# Shaping a minibinder for a Rathayibacter flavin reductase-like protein

The target, a flavin reductase-like domain-containing protein from Rathayibacter: MATLALTRIEDALAHVPSAVAAVAALVDGVPEGLVATSLSVGASFDPPLVMFAVREASTTWPLLRTSPRIGVSMLAAEQAAATHRLASRTRHSRFEGLAREEREGGAVLLGGSSLRFECSVHAETPAGDHRVVLLRVHSLEVDTAVEPLVYHRSGFRELRDAS

The starting binder, 81 residues long: SDSYIVRLLRAAIRVIKEDPDPEKIYATIQETLRVLFRYLVEQGGFSPEEAEAFSEFMREADAFYAKYLGIVDDDDDDDDN

Modelled complex:
């Protein structure tokens, strides 16, 4: 894997306003994951960082943070059902039926997603009942043929109307 | 009180709570997060006042996303059962 250049990250993320991502890793051989609706990119390219917020009460984040690598998959418009399963209160069934790649180091990346980051924890900042997580990006895969699952003028309406 | 970050967060909260246009709310959340991302990279943390404002902002942003994505409540998404 090559280190991402600043220009390459900026180019890859120029048209991605998505905040909906799966954050996932293997914990003791078992895939664990949560949905982050607050994912943000683009404020640091050396090192390349992404940011999300998670509730301090989360019982999944303490598990994920033990993995040397953590996968971040920005969900595609076609993955609305995956979003609901990953946000499910039934944690052990979240990954049923989801195509995924499990990487050395523990990162779990969802197949069919628009952007896939392999990351490690860079920093964590408590902020009341939330915690801000900065992840360092080690690799980025982009599928430009896949539309992200985002709130947009027509995107959310089309997804809601189709369901 | 006079922190730029606190003022930004409180203005964003007002938009989320009061603006009738969900596209404007979404854009405001995204821009606010991008500004905060840069701030955290540069400063390494929040003051207590900034942390409190951020927490309130995130509660409002989470509620917005839950409503428009059909995700009712994610505070139990970490159930260990």
């Amino acid at each position: 894997m090559a280190t991402l250049a600043l220009t390459r990250i900026e180019d890859a993320l120029a048209h991605v306003p998505s905040a909906v991502a799966a954050v996932a890793a293997l914990v003791d051989g078992v895939p664990e994951g949560l949905v982050a609706t607050s994912l943000s990119v683009g404020a640091s390219f050396d090192p390349p960082l992404v940011m999300f917020a998670v509730r301090e009460a989360s019982t999944t984040w303490p598990l994920l943070r033990t993995s040397p690598r953590i996968g971040v998959s920005m969900l595609a418009a076609e993955q609305a059902a995956a979003t609901h399963r990953l946000a499910s209160r039934t944690r052990h069934s979240r990954f049923e039926g989801l195509a995924r790649e499990e990487r050395e180091g523990g990162a779990v990346l969802l197949g069919g997603s628009s952007l896939r980051f392999e990351c490690s924890v860079h920093a964590e900042t408590p902020a009341g009942d939330h915690r801000v997580v900065l992840l360092r990006v080690h690799s980025l895969e982009v599928d430009t043929a896949v539309e992200p699952l985002v709130y947009h003028r027509s995107g959310f309406r089309e997804l809601r109307d189709a369901s | 009180s006079d922190s730029y970050i606190v003022r930004l967060l409180r203005a964003a909260i007002r938009v989320i709570k009061e603006d009738p246009d969900p596209e404007k709310i979404y854009a405001t959340i995204q821009e606010t997060l991008r500004v905060l991302f840069r701030y955290l990279v540069e400063q390494g943390g929040f003051s207590p006042e900034e942390a409190e404002a951020f927490s309130e902002f995130m509660r409002e942003a989470d509620a917005f996303y839950a409503k428009y994505l059909g995700i009712v409540d994610d505070d139990d998404d970490d159930d260990d059962n």

The site centres on target strands bearing Met51, Ala53, Val132 and Leu134, bordered by loops around Ser40 and Ala127. Arg55 and Arg89 offer positive charge. The binder approaches with its second and third helices and an acidic tail. All structures and binding effects here are computed, not measured.

## Helix 2 and its surroundings

Problem: Binder Leu40, in helix 2, rests on target Val132. Does Leu40 to Val help or hurt?

Solution: Neither, by prediction. The pose shifts and valine meets target Leu134, apparently trading one nonpolar contact for another. The start remains the running best.

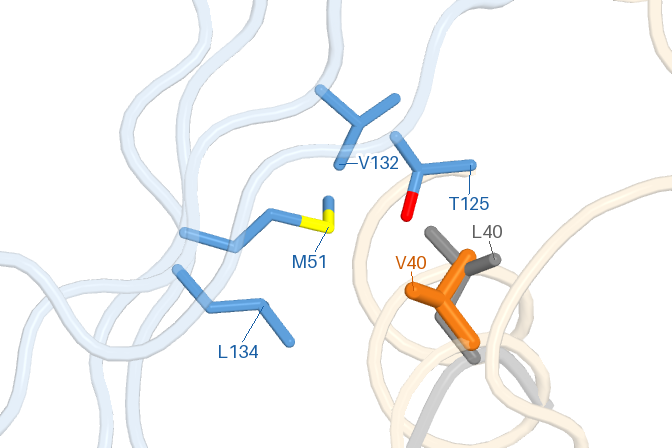
Leu40 to Val (old side chain gray, new orange) beside target Val132 and Leu134 (blue). Here and below, any dashes link polar atoms that lie close in one sampled model; the text goes by what most predictions agree on, which may be fewer bonds.

Problem: In helix 3, Phe54 covers target Ala53, Ala127 and Val132, and Arg59 pairs with target Asp129. The tail's Asp78 grazes target Arg91. Are Phe54 to Leu, Arg59 to Tyr and Asp78 to Tyr good news or bad?

Solution: Bad; predicted binding suffers. Leu54 keeps only target Ala127, and the salt bridge disappears, probably outweighing Tyr78's new contact with target Arg89.

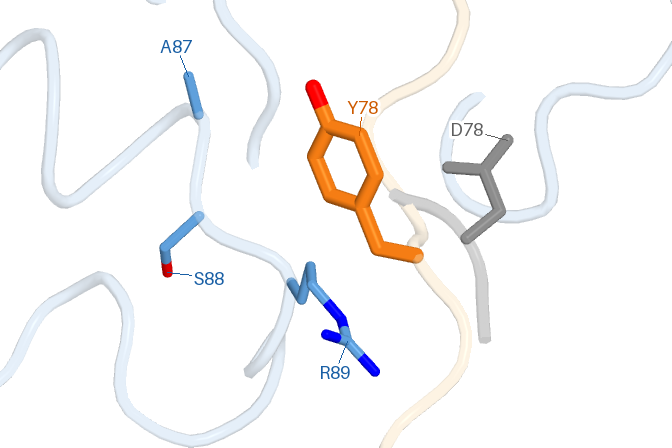
Asp78 to Tyr near target Ala87 and Arg89, with the old binder overlaid on the new pose.

Problem: Arg34 in helix 2 brushes target Ser40, while the tail's Val72 has no steady partner. What verdict describes Arg34 to Leu with Val72 to Pro?

Solution: Improvement, as modelled, giving a new running best. Leu34 settles on target Ala43, and Pro72 on target Ala87 and Arg89. Either added nonpolar contact could be responsible.

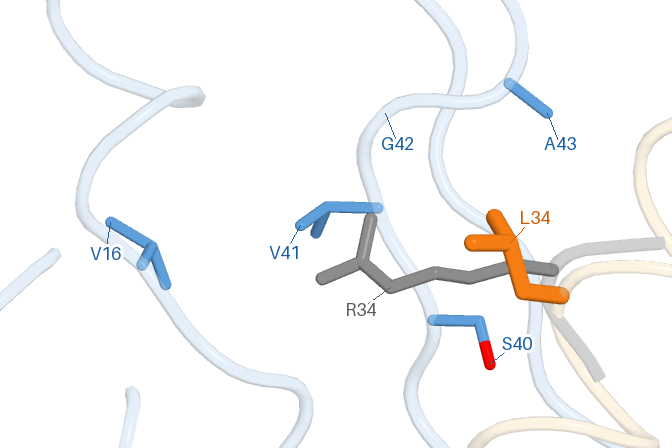
Arg34 to Leu near target Ser40 and Ala43.

Problem: Tyr26 in helix 2 hydrogen-bonds to target Ser18's backbone. In the tail, Asp73's backbone bonds to target Arg55, and Asp79 engages target Thr90 and His92. How do Tyr26 to Leu, Asp73 to Tyr and Asp79 to Leu rate?

Solution: They hurt predicted binding. The pose moves and Leu26 finds target Val150, but those hydrogen bonds vanish, a plausible cost.

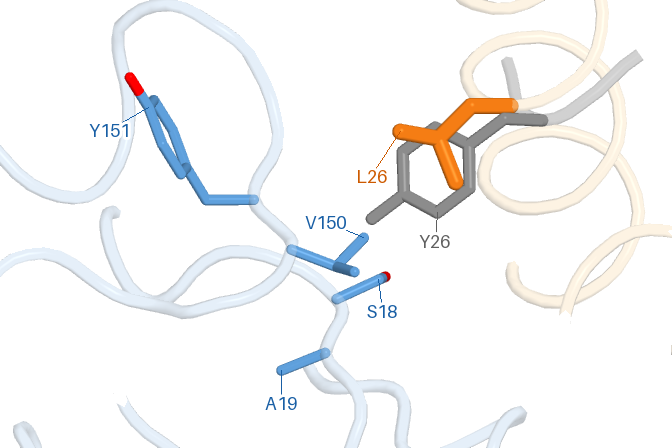
Tyr26 to Leu near target Ser18 and Val150.

## The central strands and flanking loops

Problem: Phe37 in helix 2 lies against target Met51, Leu134 and their neighbours. Ala51 in helix 3 touches target Ala127, and Asp75 bonds to target Ser58 and Arg94. What is the verdict on Phe37 to Asp, Ala51 to Gly and Asp75 to Glu?

Solution: Unfavorable, with far weaker predicted binding. Asp37 bonds to target Ser40 but covers less surface, and the other two barely reach the target. Placing charge on a greasy patch is a likely culprit.

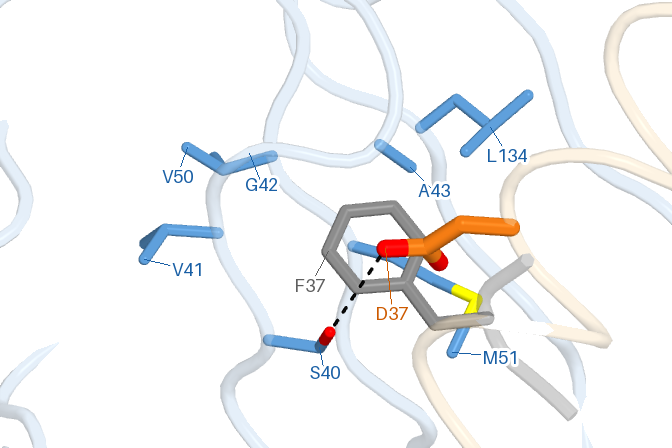
Phe37 to Asp near target Ser40, Met51 and Leu134.

Problem: Phe37 occupies that same nonpolar patch. Would you keep or drop Phe37 to Tyr alone?

Solution: Keep it; predicted binding improves, making this the running best. Tyr37 contacts target Ser40, Met51, Phe52 and Val132 and hydrogen-bonds to the backbone of target Ser38 and Ala53. Its hydroxyl seems to add polar anchoring while the ring preserves packing.

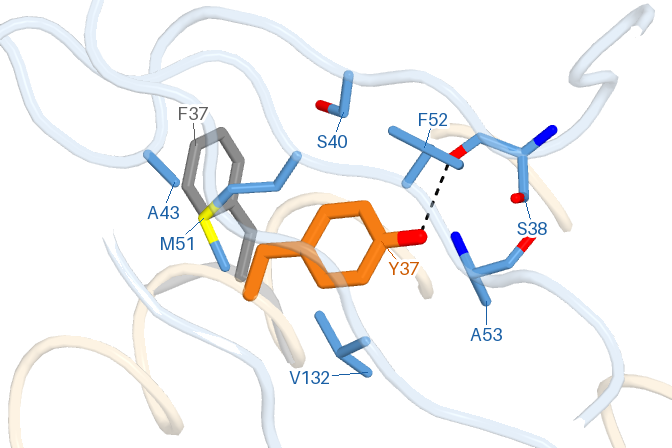
Phe37 to Tyr among target Ser38, Met51, Phe52 and Ala53.

Problem: In helix 2, Gln30 touches target Ala19, while Arg38 leans on target Ala43 and bonds to target Gly42's backbone. Do Gln30 to Gly and Arg38 to Lys help or hurt?

Solution: Neither in the model, so the running best stands. Lys38 retains target Ala43, and contacts gained elsewhere may offset the losses.

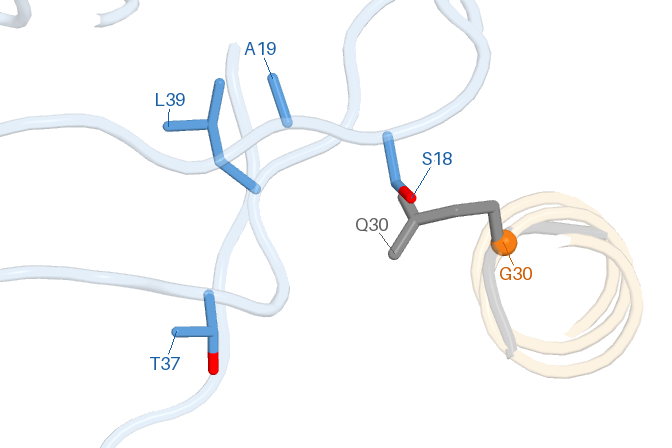
Gln30 to Gly near target Ser18 and Ala19.

## The tail and helix 3

Problem: Glu23 in helix 2 and the tail's Asp80 lack steady partners, and Asp79 skims target Arg89. Are Glu23 to Val, Asp79 to Glu and Asp80 to Pro good news or bad?

Solution: Bad; computed binding declines. None of the replacements holds the target, and the contacts leave the decline unexplained.

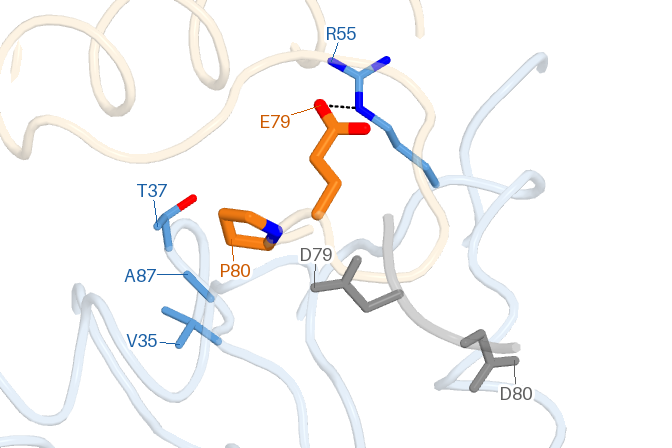
Asp79 to Glu and Asp80 to Pro, with target Arg55 and Ala87 and the old binder overlaid on the new pose.

Problem: In helix 3, Met58 contacts target Ser38, Ala53 and His130, and Tyr65 contacts target Thr37. Asp77 forms a salt bridge with target Arg91. What follows from Met58 to Leu, Tyr65 to Thr and Asp77 to Glu?

Solution: Predicted improvement, and a new running best. Leu58 keeps target Ala53 and His130, Thr65 keeps target Thr37, and Glu77 loses the bridge. The pose shifts, bringing Ile71 onto target Val20 and Thr83, and Pro72 onto target His84. Smaller helix side chains may permit this seating, though no change is isolated.

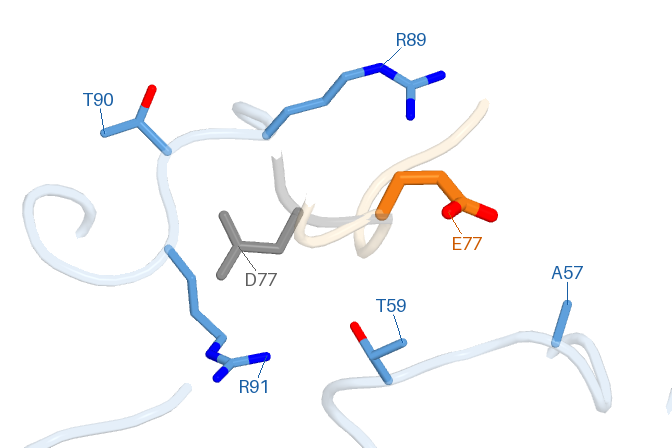
Asp77 to Glu near target Thr59, Arg89 and Arg91.

Problem: Lys24 in helix 2 has no steady partner, Leu40 touches target Thr125 and Val132, and Leu69 in helix 3 touches target Val20. How do Lys24 to Arg, Leu40 to Val and Leu69 to Phe rate?

Solution: Neutral by prediction, and not carried forward. Arg24 stays free, Val40 meets target Met51 and Leu134, and Phe69 retains target Val20. Similar chemistry seems to suffice.

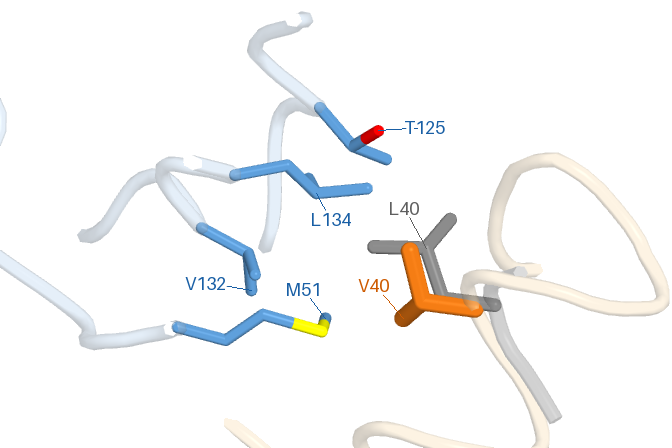
Leu40 to Val among target Met51, Thr125, Val132 and Leu134.

Problem: Leu69 still sits on target Val20. What is the verdict on Leu69 to Phe alone?

Solution: Indifferent; predicted binding holds level and leucine stays. The larger ring finds only the same partner.

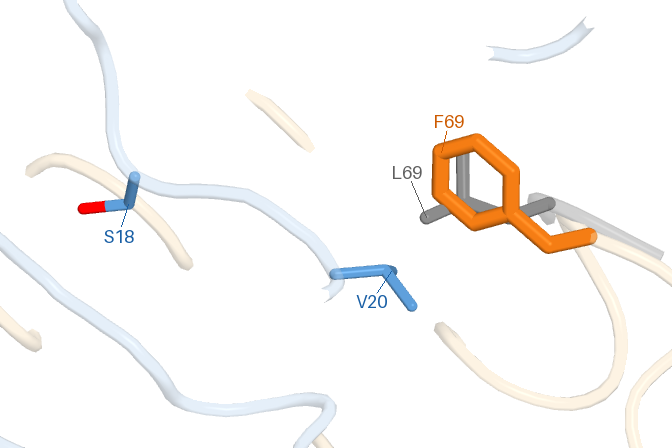
Leu69 to Phe beside target Ser18 and Val20.

## Across the helices and loops

Problem: Tyr37 bonds to the target backbone, Gly45 between the helices grazes target Thr125, and Gly70's backbone bonds to target His84. Would you keep or drop Tyr37 to Leu, Gly45 to Tyr and Gly70 to Lys?

Solution: Drop them; the prediction is far worse, with no reliable binding arrangement. Losing the tyrosine or replacing flexible glycines could each contribute.

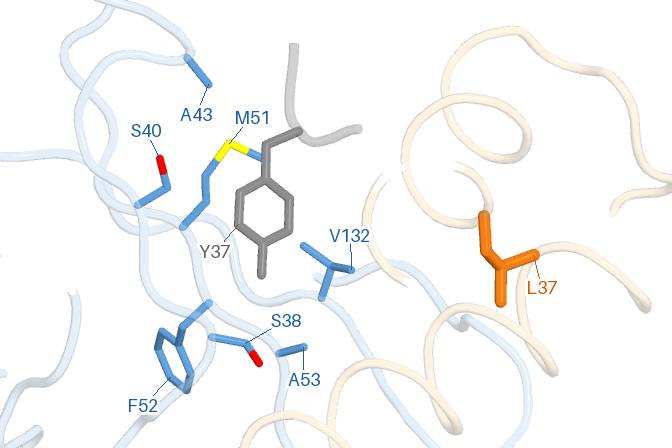
Tyr37 to Leu near target Ser38, Met51 and Ala53, overlaid on the earlier pose.

Problem: Tyr37 lies on the central strands, Asp75 is unpartnered, and Asp78 touches target Arg91. Do Tyr37 to Phe, Asp75 to Gly and Asp78 to Pro help or hurt?

Solution: They hurt predicted binding greatly. Phe37 keeps target Ser40 and Met51 but loses the hydrogen bonds, and the new tail residues only brush the target. The missing hydroxyl probably contributes.

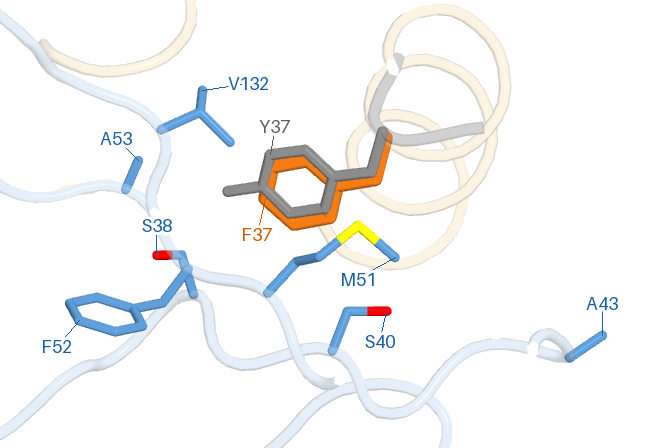
Tyr37 to Phe near target Ser38, Ser40, Met51 and Ala53.

Problem: Tyr26 bonds to target Ala19's backbone, Ile71 touches target Val20 and Thr83, and Asp75 is free. Are Tyr26 to Arg, Ile71 to Val and Asp75 to Glu good news or bad?

Solution: Bad; modelled binding falls sharply, although Glu75 gains a salt bridge with target Arg55. Arg26 loses the hydrogen bond, Val71 moves to target Ala87, and Pro72 leaves target His84. Those losses probably dominate.

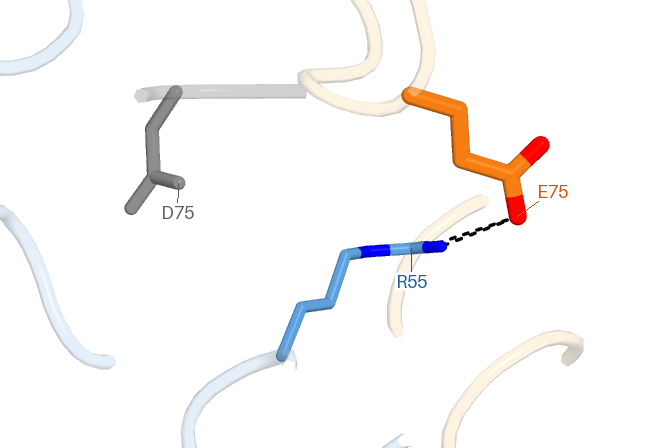
Asp75 to Glu beside target Arg55, with the old binder overlaid on the new pose.

Problem: Asp73 has no steady partner, and Glu77 skims target Thr59, Arg89 and Arg94. What word describes the effect of Asp73 to Ser with Glu77 to Ser?

Solution: None, by prediction, so the running best stands. Neither serine grips the target, and these charges appear dispensable.

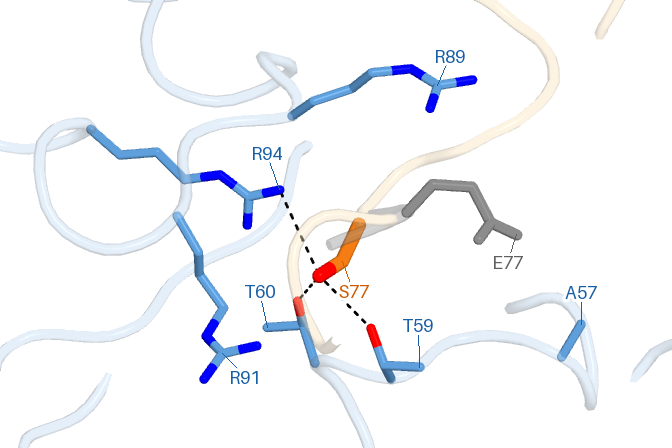
Glu77 to Ser near target Thr59, Arg89 and Arg94.

Problem: Tyr37 bonds to target Ser38 and Ala53, Leu69 touches target Val20, and Gly70 bonds to target His84. How do Tyr37 to Phe, Leu69 to Phe and Gly70 to Met rate?

Solution: They hurt predicted binding badly. In a shifted pose, Phe37 keeps its packing and Phe69 adds target Leu149 and Val150, but positions 37 and 70 lose their hydrogen bonds. Since Phe69 alone is neutral, suspicion falls on those two.

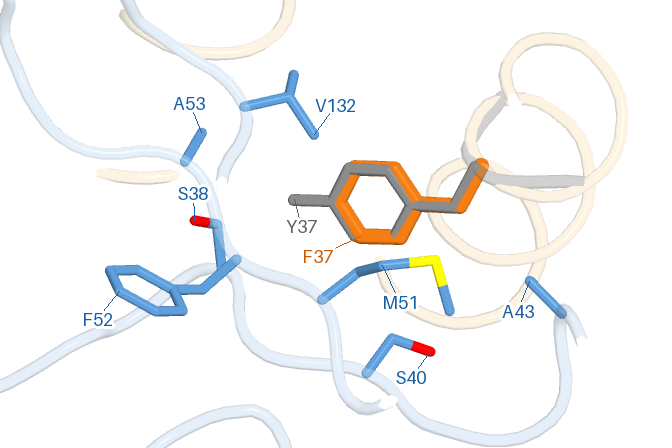
Tyr37 to Phe among target Ser38, Phe52, Ala53 and Val132.

Problem: Lys17 in helix 1 has no steady partner, Leu34 rests on target Ala43, and Ala51 on target Ala127. What is the verdict on Lys17 to Glu, Leu34 to Arg and Ala51 to Ser?

Solution: Unfavorable, with much weaker computed binding. Glu17 stays free and Ser51 keeps its partner, but Arg34 leaves target Ala43 and Val41 loses target Ser44. Looser packing along this loop may explain it.

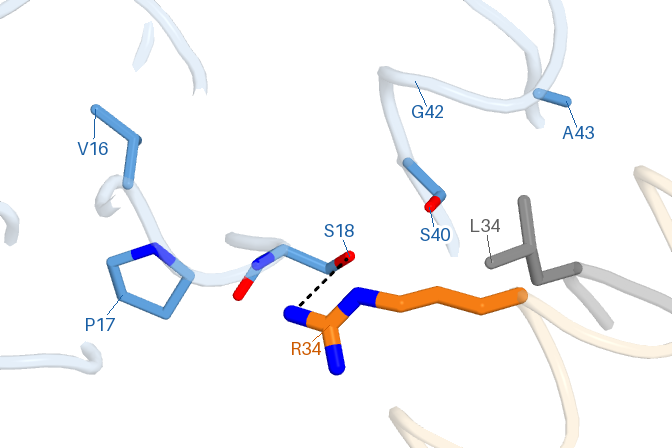
Leu34 to Arg near target Ser18, Ser40 and Ala43.

## The whole interface

The best design carries Arg34 to Leu, Phe37 to Tyr, Met58 to Leu, Tyr65 to Thr, Val72 to Pro and Asp77 to Glu. It is predicted to bind far better than the start, with a confidently modelled interface.

Its sequence: SDSYIVRLLRAAIRVIKEDPDPEKIYATIQETLLVLYRYLVEQGGFSPEEAEAFSEFLREADAFTAKYLGIPDDDDEDDDN

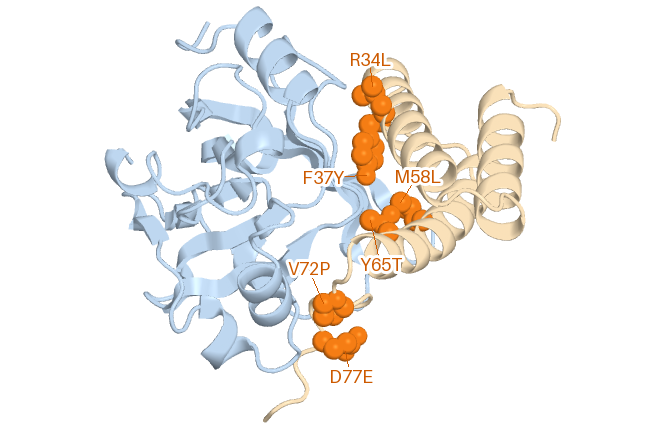
The final complex, with the target pale blue, the binder pale orange and changed side chains as orange spheres.

The predictions most clearly favor tyrosine at binder position 37, covering target Met51, Phe52 and Val132 while bonding to nearby backbone. Position 40 accepts leucine or valine, and position 69 leucine or phenylalanine.

Grouped changes suggest, less firmly, nonpolar side chains at 34, 51, 54, 58, 71 and 72, with Tyr26 and Gly70 supplying hydrogen bonds and Arg59 pairing with target Asp129. The predictions argue against replacing Tyr37, putting charge at 34 or 37, enlarging Gly70, or trading close packing for a salt bridge in the tail.